The target is a protein containing a spore coat protein U/FanG domain; the chain shown may be just one domain of it. The binder is a nanobody, and the site it faces combines beta strands with neighbouring loops.

Target sequence: MNFGNVTGGIPANIDQTATLTLTCLKNTAYQISLNNGQNNPAATSTRRMATTLGTGTYYLTYELYRDSARSLRWGNTLNVDTVGGTGSGSAQQLTIYGRVPPVTGQPPAGAYNDLVQVTITY

Starting nanobody: QVKLEESGGGLVQAGGSLRLSCAASGRPLSEFTNGWFRQTPGKERELVAAIVPRSDKAHYADSVKGRFTISRDNAKSTVYLQMNSLKPEDTAVYYCAAWQPYSPTVYWGPGTQVTVSS

Folding the sequences together gives this model.
């Protein structure tokens, strides 16, 4: 998922999507979990992208959602904030809705990224 | 169809407590994960607490852990949110919700205002 380049700050939400493709056995119930990423502050679920500039590391907060209105966070707690469904026996596509909220000031320019683990429970 | 209606909101001083109630009708609460979301103007709704079917295991947002407690009374078809040690940043409209893990449908209540004064 690519939120674009940061120039002059982030005055408003930056929204993007990504696609997950999965294949599960027909009629198999599943739940898809997204972890909190590699850059969340210790003991928190806050997702952050990171970039390193010189000797410093800088972060931008972002979030991943289950719905296009971006009201339902996609997390890793079964039966609470995962995406469930039933396998069709063939490839199925699921959409991840991402958002970078506005920030005050001007974050350092750079490539901000994160890695999110996807877990299928069935 | 599930119909949800919140009550118990209002104005409270910082450090105080409130208990929200959510009355459900239409289908048994035991079929659903129930939760409370909150929303401040200009921001997205956030999940505050959830309670899963059958086991009644609770999940909480980081910002409310240790202060809020979700519970459910299936016989009364009511979900509760006990809010203790309230802070001004807890000011929001609180929404009761019900959903199932394998369905995209979320049932929402109309919301109740909670205002925490400093």
């Amino acid at each position: 998922m690519n939120f674009g380049n940061v120039t002059g700050g982030i005055p408003a939400n930056i929204d993007q999507t990504a696609t997950l493709t999965l294949t599960c056995l027909k009629n198999t119930a599943y739940q898809i979990s997204l972890n909190n990423g590699q850059n969340n502050p210790a003991a928190t679920s806050t997702r952050r992208m990171a970039t390193t500039l010189g000797t410093g590391t800088y972060y931008l907060t972002y979030e991943l959602y289950r719905d296009s209105a971006r009201s339902l966070r996609w997390g890793n707690t079964l039966n609470v904030d995962t995406v469930g469904g039933t396998g069709s026996g063939s490839a199925q596509q699921l959409t991840i809705y991402g958002r970078v909220p506005p920030v005050t000031g001007q974050p350092p320019a750079g490539a901000y990224n994160d890695l999110v683990q996807v877990t299928i429970t069935y | 169809q599930v119909k949800l209606e919140e009550s118990g909101g209002g104005l409270v001083q910082a450090g105080g407590s409130l208990r929200l109630s959510c009355a459900a009708s239409g289908r048994p609460l035991s079929e659903f994960t129930n939760g409370w979301f909150r929303q401040t103007p200009g921001k997205e709704r956030e999940l505050v607490a959830a309670i899963v079917p059958r086991s009644d295991k609770a999940h909480y947002a980081d910002s409310v852990k240790g202060r809020f407690t979700i519970s459910r009374d299936n016989a009364k078809s009511t979900v509760y949110l006990q809010m203790n040690s309230l802070k001004p940043e807890d000011t929001a409209v609180y929404y009761c919700a019900a959903w199932q893990p394998y369905s995209p449908t979320v049932y929402w209540g109309p919301g109740t205002q909670v205002t925490v004064s400093s």

Residues are numbered sequentially along each chain, not by an antibody scheme. All structures here are predictions, and every outcome comes from comparing modelled interfaces rather than from measurement.

At the start, the nanobody's three CDR loops gather around the target's Asn79 and Val80, and CDR3 extends to its strand residues Gln31 and Gly84. The framework meets the target's Ser45, Leu72 and Arg99. Each step mutates the incumbent, the best nanobody so far, and is compared with it.

## Step 1: positions 59 and 106

With p.His59Arg/p.Val106Thr, predicted binding is reduced. His59 in CDR2 rests against the target's Thr77 and Val80, while Val106 in CDR3 grazes its Leu72. Both replacements may suit these largely nonpolar contacts less well, but the variant's placement is too uncertain to tell. The starting design stays.

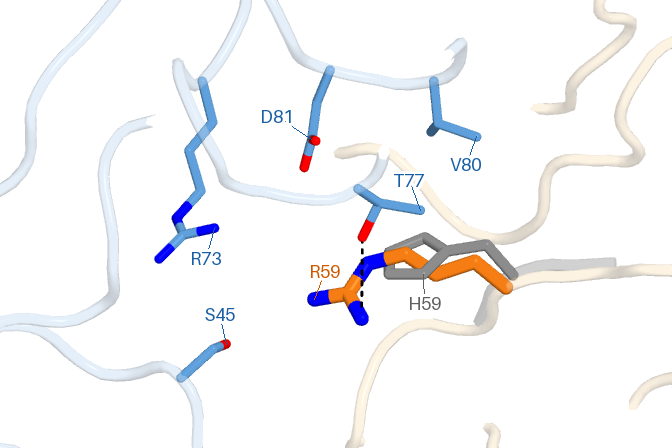
The p.His59Arg site near target Thr77, Val80 and Asp81, with the old side chain gray, the new one orange and target residues blue. Each close-up shows one of several predicted models, with close polar atoms joined by dashes; the description keeps to bonds found in a majority of the models.

## Step 2: positions 52 and 59

The model makes p.Val52Phe/p.His59Asn far less likely to bind. Val52 in CDR2 lies against target Asn79, where phenylalanine may be too bulky, and asparagine gives up the ring that position 59 sets against target Val80. No reliable arrangement emerges to check either idea, and both mutations are dropped.

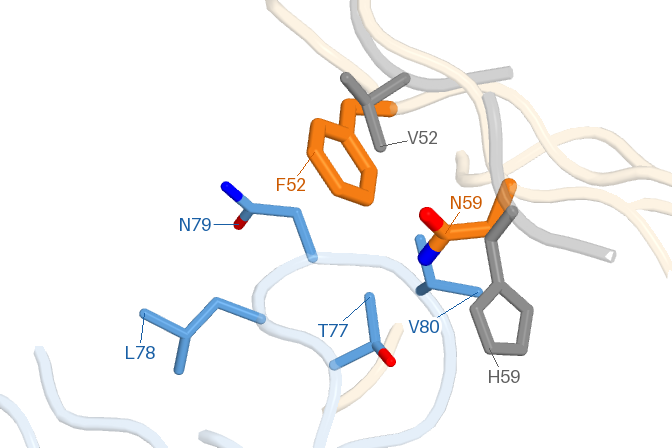
Mutations p.Val52Phe/p.His59Asn beside target residues Thr77 to Val80.

## Step 3: positions 101, 102 and 105

The CDR3 variant p.Pro101Val/p.Tyr102Phe/p.Thr105Asp is a better predicted binder. Val101 keeps proline's contact with target Asn79 and its backbone hydrogen bond to target Gly84, and also reaches the target's Gln31, Val80 and Thr82. Phe102 gives up tyrosine's hydrogen bond to target Gln31 and its contacts with target Ala29 and Tyr30, lying instead across the target's Gln31, Gly84 and Gly85.

Position 105 has no lasting contact either way. Valine's broader fit plausibly helps, though no mutation is tested alone. All three enter the incumbent.

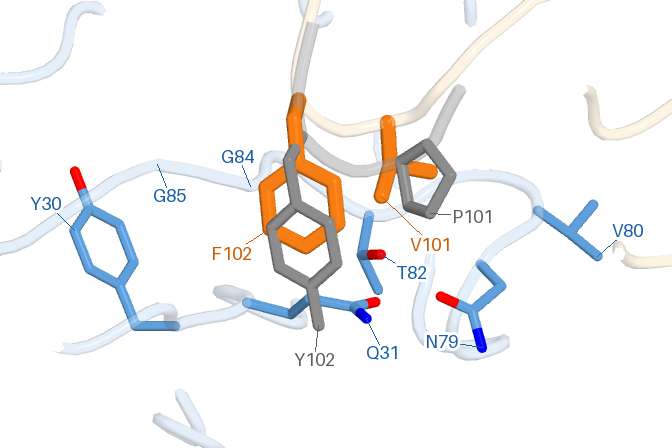
Mutations p.Pro101Val/p.Tyr102Phe among target Gln31, Asn79, Thr82 and Gly84.

## Step 4: positions 34 and 58

Predicted binding is improved by p.Asn34Thr/p.Ala58Thr. Neither position, in CDR1 and CDR2 respectively, engages the target consistently before or after. The binder's Trp99 even loses its packing with target Val80, though its hydrogen bond remains. The contacts do not explain the gain. Both threonines are carried forward.

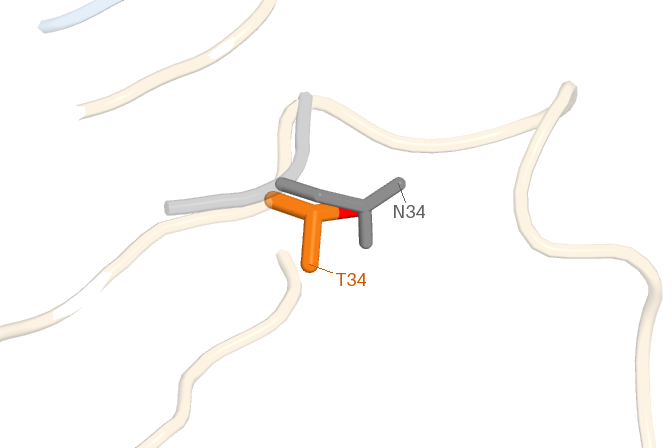
The p.Asn34Thr site, with no target residue close enough to draw.

## Step 5: positions 101, 102 and 106

The combination p.Val101Asn/p.Phe102Tyr/p.Val106Ala is predicted to destabilize the complex greatly. Asn101 forms hydrogen bonds to the target's Gln31 and Thr82 but leaves its Val80. Tyr102 only brushes the target, while Ala106 still meets target Leu72.

The CDR3 backbone now bonds to target Arg66, but Thr33 loses target Val80 and Asp62 loses its bonds to target Ser45. The new polar contacts apparently fail to repay these losses, and the incumbent stands.

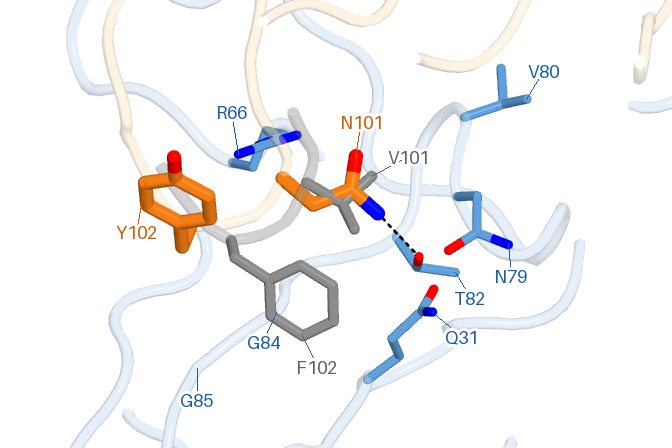
Mutations p.Val101Asn/p.Phe102Tyr near target Gln31, Arg66, Thr82 and Gly84.

## Step 6: positions 101 and 102

Restoring two starting residues, p.Val101Pro/p.Phe102Tyr gives a poorer predicted binder. Pro101 retains only target Asn79 and the backbone bond to target Gly84. Tyr102 covers the target's Gly84 and Gly85 but misses its Gln31. Because Asp105 is still present, this comparison supports the incumbent's Val101 and Phe102 as a pair, and they stay.

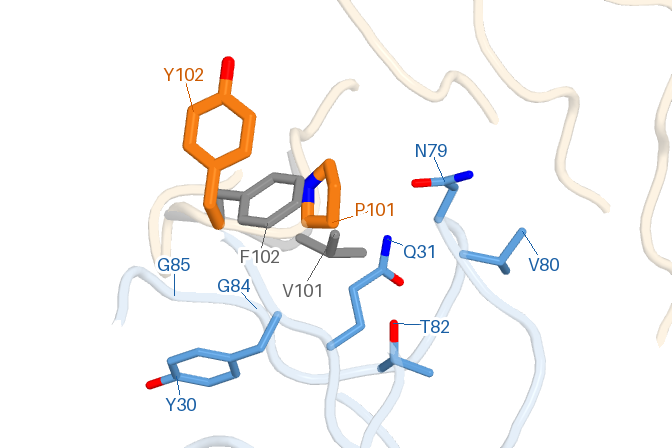
Mutations p.Val101Pro/p.Phe102Tyr facing target Gln31, Asn79, Gly84 and Gly85.

## Step 7: positions 33 and 101

With p.Thr33Leu/p.Val101Trp, binding is far less likely, by the model. Thr33 in CDR1 hydrogen-bonds to the backbone of target Asn79 and touches target Val80. Leucine has no hydroxyl for that bond, and tryptophan may overfill the space at 101. The variant cannot be placed with confidence and is set aside.

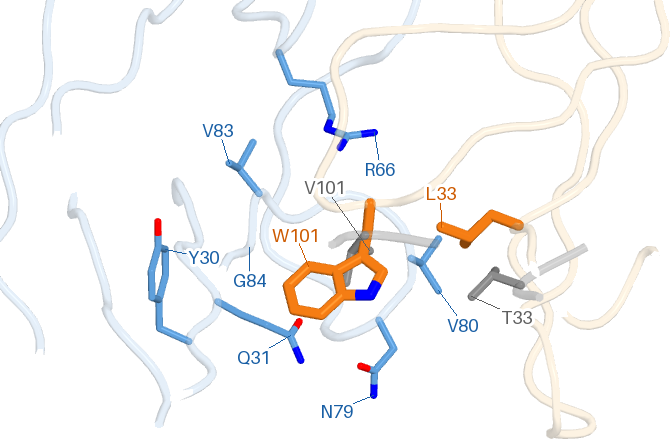
Mutations p.Thr33Leu/p.Val101Trp around target Gln31, Asn79, Val80 and Gly84.

## Step 8: positions 29 and 100

The pair p.Leu29Ile/p.Gln100Thr is predicted to stabilize the complex. Neither the CDR1 nor the CDR3 position holds a persistent target contact, before or after. Both new side chains branch at the beta carbon and might restrict loop shape, but the contacts offer no explanation. This variant becomes the incumbent.

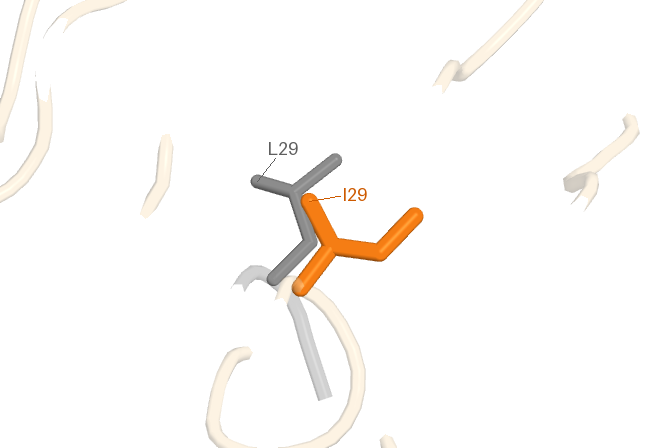
The p.Leu29Ile site, with no target residue within drawing range.

## Step 9: positions 33, 52 and 101

Predicted binding is sharply reduced by p.Thr33Gln/p.Val52Tyr/p.Val101Asp. All three original side chains are compact and converge on target Asn79. Two become larger and the third gains a charge, which may crowd this spot and make burial costly. The model finds no dependable pose, and the incumbent is retained.

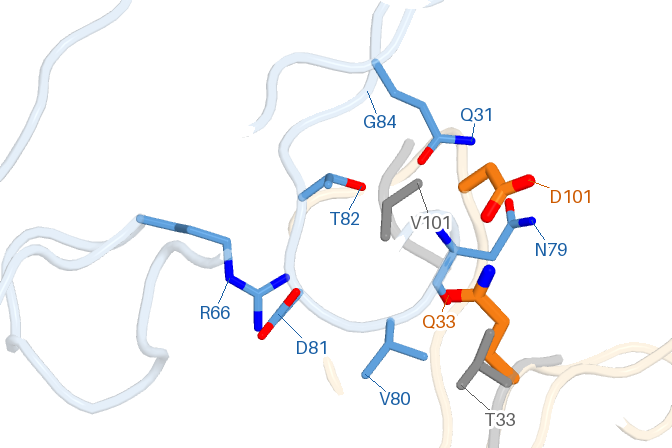
Mutations p.Thr33Gln/p.Val101Asp near target Asn79, Val80 and Thr82, with the variant laid onto the earlier design's pose.

## Step 10: positions 32 and 53

After p.Phe32Tyr/p.Pro53Arg, predicted binding is essentially unchanged. These CDR1 and CDR2 positions sit next in sequence to the contacting Thr33 and Val52, yet neither engages the target regularly. The added hydroxyl and charge seem to find no partner there, and neither is adopted.

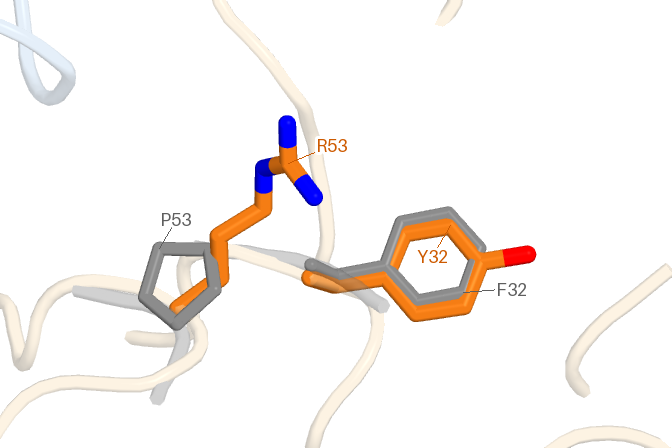
The p.Phe32Tyr/p.Pro53Arg sites, with no target residue near enough to show.

## Step 11: positions 101 and 102

A much poorer predicted binder results from p.Val101Leu/p.Phe102Trp. Leu101 keeps the backbone bond to target Gly84 but loses the target's Val80 and Thr82, and Trp102 loses its Gln31. Trp99 gains target Leu72 and the CDR3 backbone bonds to target Arg66, while Thr33 leaves target Val80 and His59 loses a hydrogen bond the incumbent makes to target Thr77. Shape appears to matter more than hydrophobic bulk. The incumbent stays.

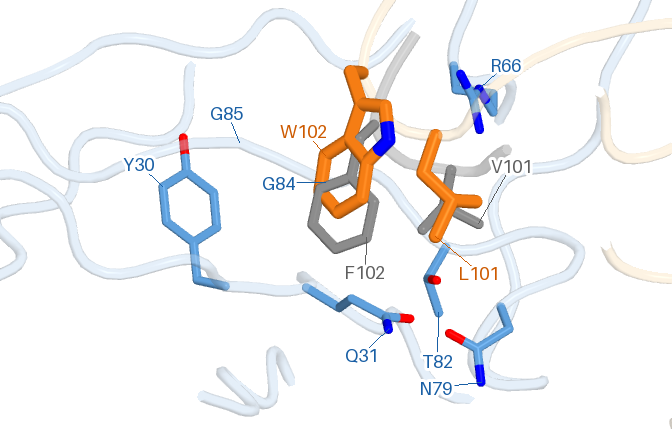
Mutations p.Val101Leu/p.Phe102Trp beside target Gln31, Arg66, Gly84 and Gly85.

## Step 12: positions 33, 59 and 104

The variant p.Thr33Arg/p.His59Tyr/p.Pro104Ser is far less likely to bind, by the model. Thr33 and His59 both touch target Val80 while hydrogen-bonding nearby, and larger side chains may not manage both jobs. Pro104 in CDR3 has no stable contact to lose. With the new pose unresolved, the cause is uncertain. None is kept.

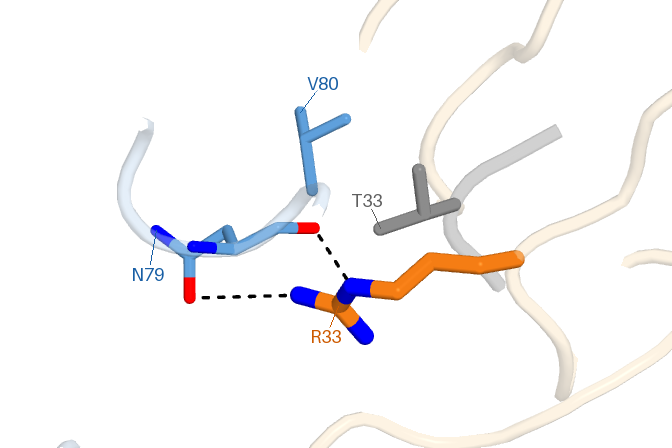
Mutation p.Thr33Arg next to target Asn79 and Val80.

## Step 13: positions 53 and 54

The CDR2 pair p.Pro53Arg/p.Arg54Tyr leaves predicted binding about the same. Old and new residues alike lack sustained target contacts, and Asp62's loss of contact with target Thr44 has no evident net cost. As in step 10, position 53 looks tolerant. The incumbent is unchanged.

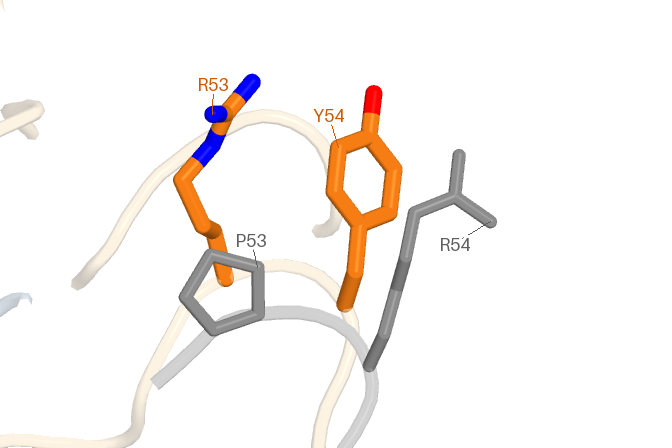
The p.Pro53Arg/p.Arg54Tyr sites, too far from the target for any of its residues to be drawn.

## Step 14: positions 99 and 102

Together, p.Trp99Val/p.Phe102His are predicted to destabilize the complex severely. Trp99 in CDR3 hydrogen-bonds to the backbone of target Val80, which valine's side chain cannot do. Histidine offers a smaller, more polar ring to the target's Gly84 and Gly85. Either could matter, but no trustworthy pose is available, and both are discarded.

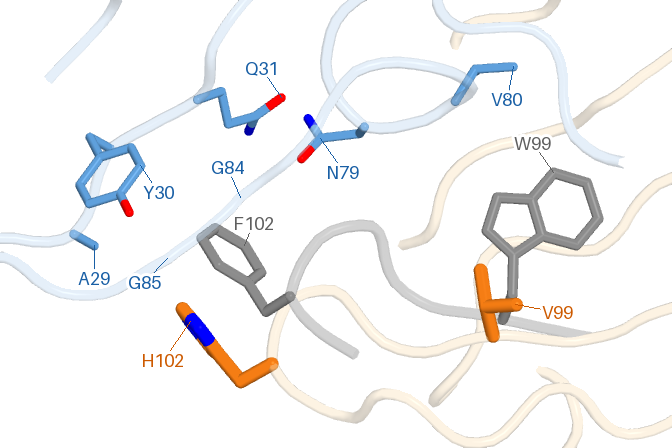
Mutations p.Trp99Val/p.Phe102His near target Gln31, Val80 and Gly84, with the variant superimposed on the earlier design's pose.

## Step 15: positions 33 and 102

For p.Thr33Ser/p.Phe102Leu, predicted binding is greatly reduced. Ser33 preserves the hydrogen bond to target Asn79 but, lacking threonine's methyl, loses target Val80. Leu102 touches target Gly84 alone. Glycines expose flat backbone, which an aromatic ring probably covers better than a branched chain does. The incumbent holds.

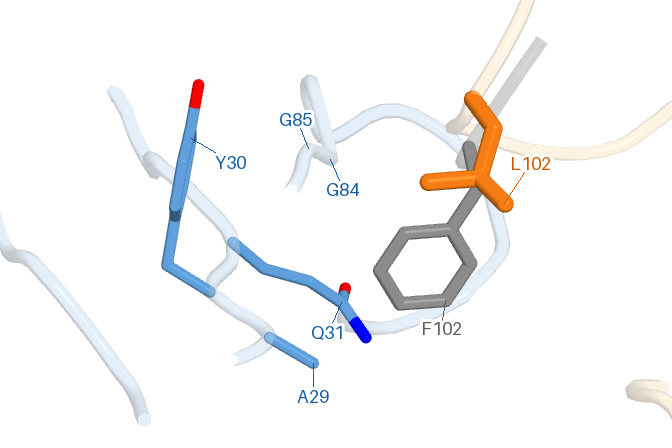
Mutation p.Phe102Leu opposite target Gln31, Gly84 and Gly85.

## Step 16: positions 50 and 102

The model rates p.Ala50Phe/p.Phe102His far less likely to bind. Ala50 in CDR2 touches target Val80 with only a methyl group, so a phenyl ring may not fit. His102 again replaces the ring covering the target's glycines. The variant's position is unreliable, the two effects cannot be separated, and neither mutation is kept.

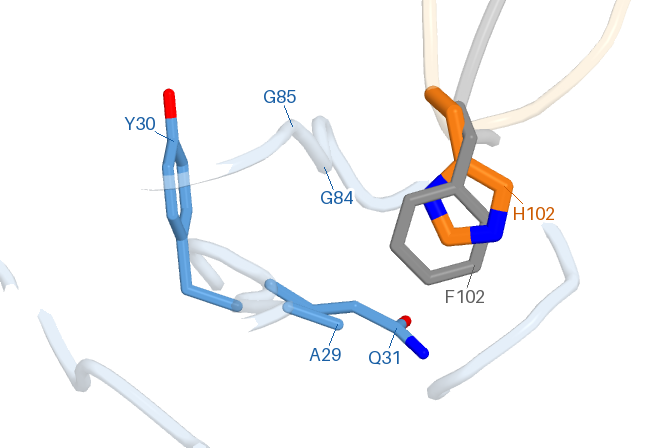
Mutation p.Phe102His near target Tyr30, Gln31, Gly84 and Gly85.

## Step 17: positions 52, 99 and 101

The triple mutant p.Val52Ser/p.Trp99Tyr/p.Val101Ser is a far poorer predicted binder. Ser52 only skims the target's Asn79 and Val80, and Tyr99 trades the bond to target Val80 for contact with target Leu72. Ser101 hydrogen-bonds to target Thr82 and touches target Val83, but loses valine's packing.

Bonds to the target's Arg66 and Asn13 appear, while Ala50 leaves target Val80 and His59 leaves target Thr77. As in step 5, added hydrogen bonds seem a poor exchange for close fit. The incumbent remains.

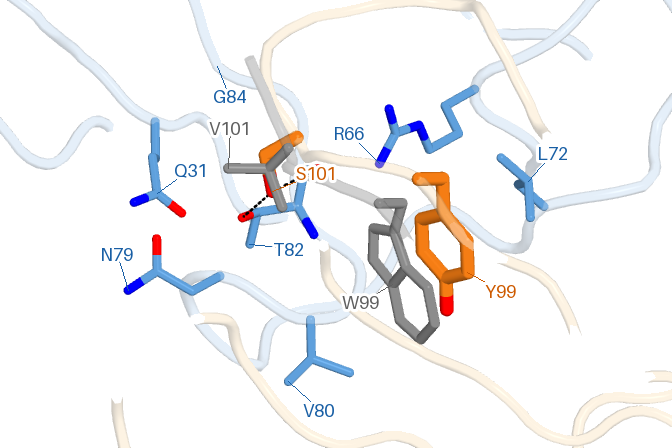
Mutations p.Trp99Tyr/p.Val101Ser among target Arg66, Leu72, Val80 and Thr82.

## Step 18: positions 50 and 102

With p.Ala50Val/p.Phe102Ile, predicted binding is strongly reduced. Val50 still touches target Val80, but Ile102, like leucine earlier, reaches only target Gly84. Trp99 gains target Leu72 and the CDR3 backbone bonds to target Arg66. Meanwhile Thr33 loses target Val80, Phe37 loses target Leu72, and His59 loses its bond to target Thr77, suggesting a shifted interface. The variant is dropped.

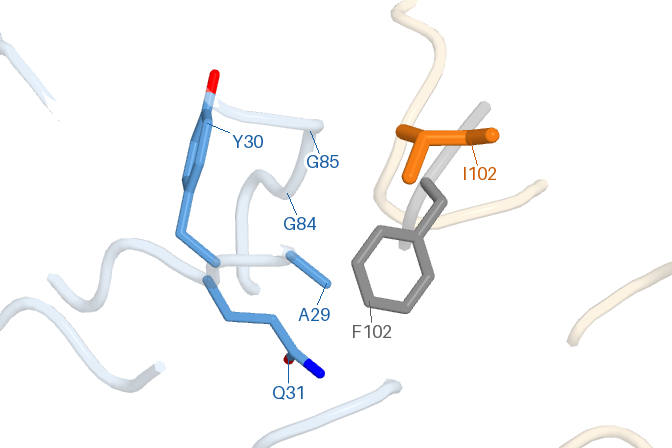
Mutation p.Phe102Ile facing target Gln31, Gly84 and Gly85.

## The resulting nanobody

The best design is the incumbent from step 8, carrying p.Leu29Ile/p.Asn34Thr/p.Ala58Thr/p.Gln100Thr/p.Pro101Val/p.Tyr102Phe/p.Thr105Asp. It is a far better predicted binder than the start, although its modelled interface is only moderately confident.

Final nanobody: QVKLEESGGGLVQAGGSLRLSCAASGRPISEFTTGWFRQTPGKERELVAAIVPRSDKTHYADSVKGRFTISRDNAKSTVYLQMNSLKPEDTAVYYCAAWTVFSPDVYWGPGTQVTVSS

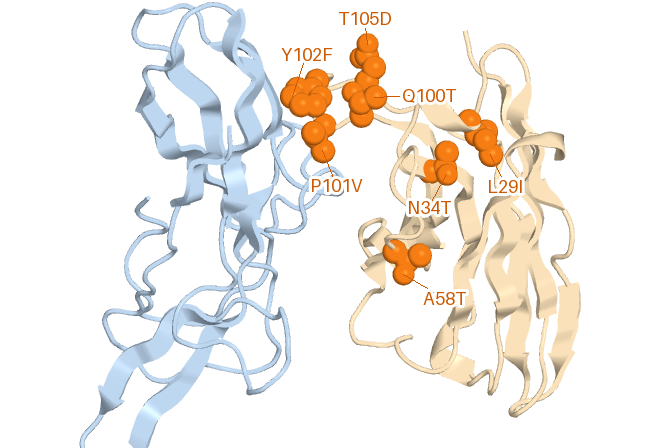
The whole final complex, with the target pale blue, the binder pale orange and side chains that differ from the start as orange spheres.

## What this target wants

The predictions favor a close fit around the target's Asn79 and Val80. The binder supplies compact side chains at Thr33, Ala50 and Val52, backbone-directed hydrogen bonds from Thr33 and Trp99, and a His59 ring that also bonds to target Thr77. In CDR3, they favor a small, branched, nonpolar Val101, backbone-bonded to target Gly84, beside a flat Phe102 spanning the target's Gln31, Gly84 and Gly85.

Around this centre, Phe37 and Val106 give nonpolar cover to target Leu72. Glu44 forms a salt bridge with target Arg99 and a hydrogen bond with target Tyr65, and Asp62 bonds to target Ser45. The three framework residues were never varied.

The predictions disfavor designs with added bulk at 33, 50 or 52, with His59 or Trp99 replaced, with polar or larger residues at 101, or with 102 moved away from phenylalanine. New backbone bonds to target Arg66 appear only in much poorer predicted binders. Positions outside the contact surface can be neutral or helpful, for reasons the contacts leave open. Since every step combines mutations, each preference at a single position remains an inference.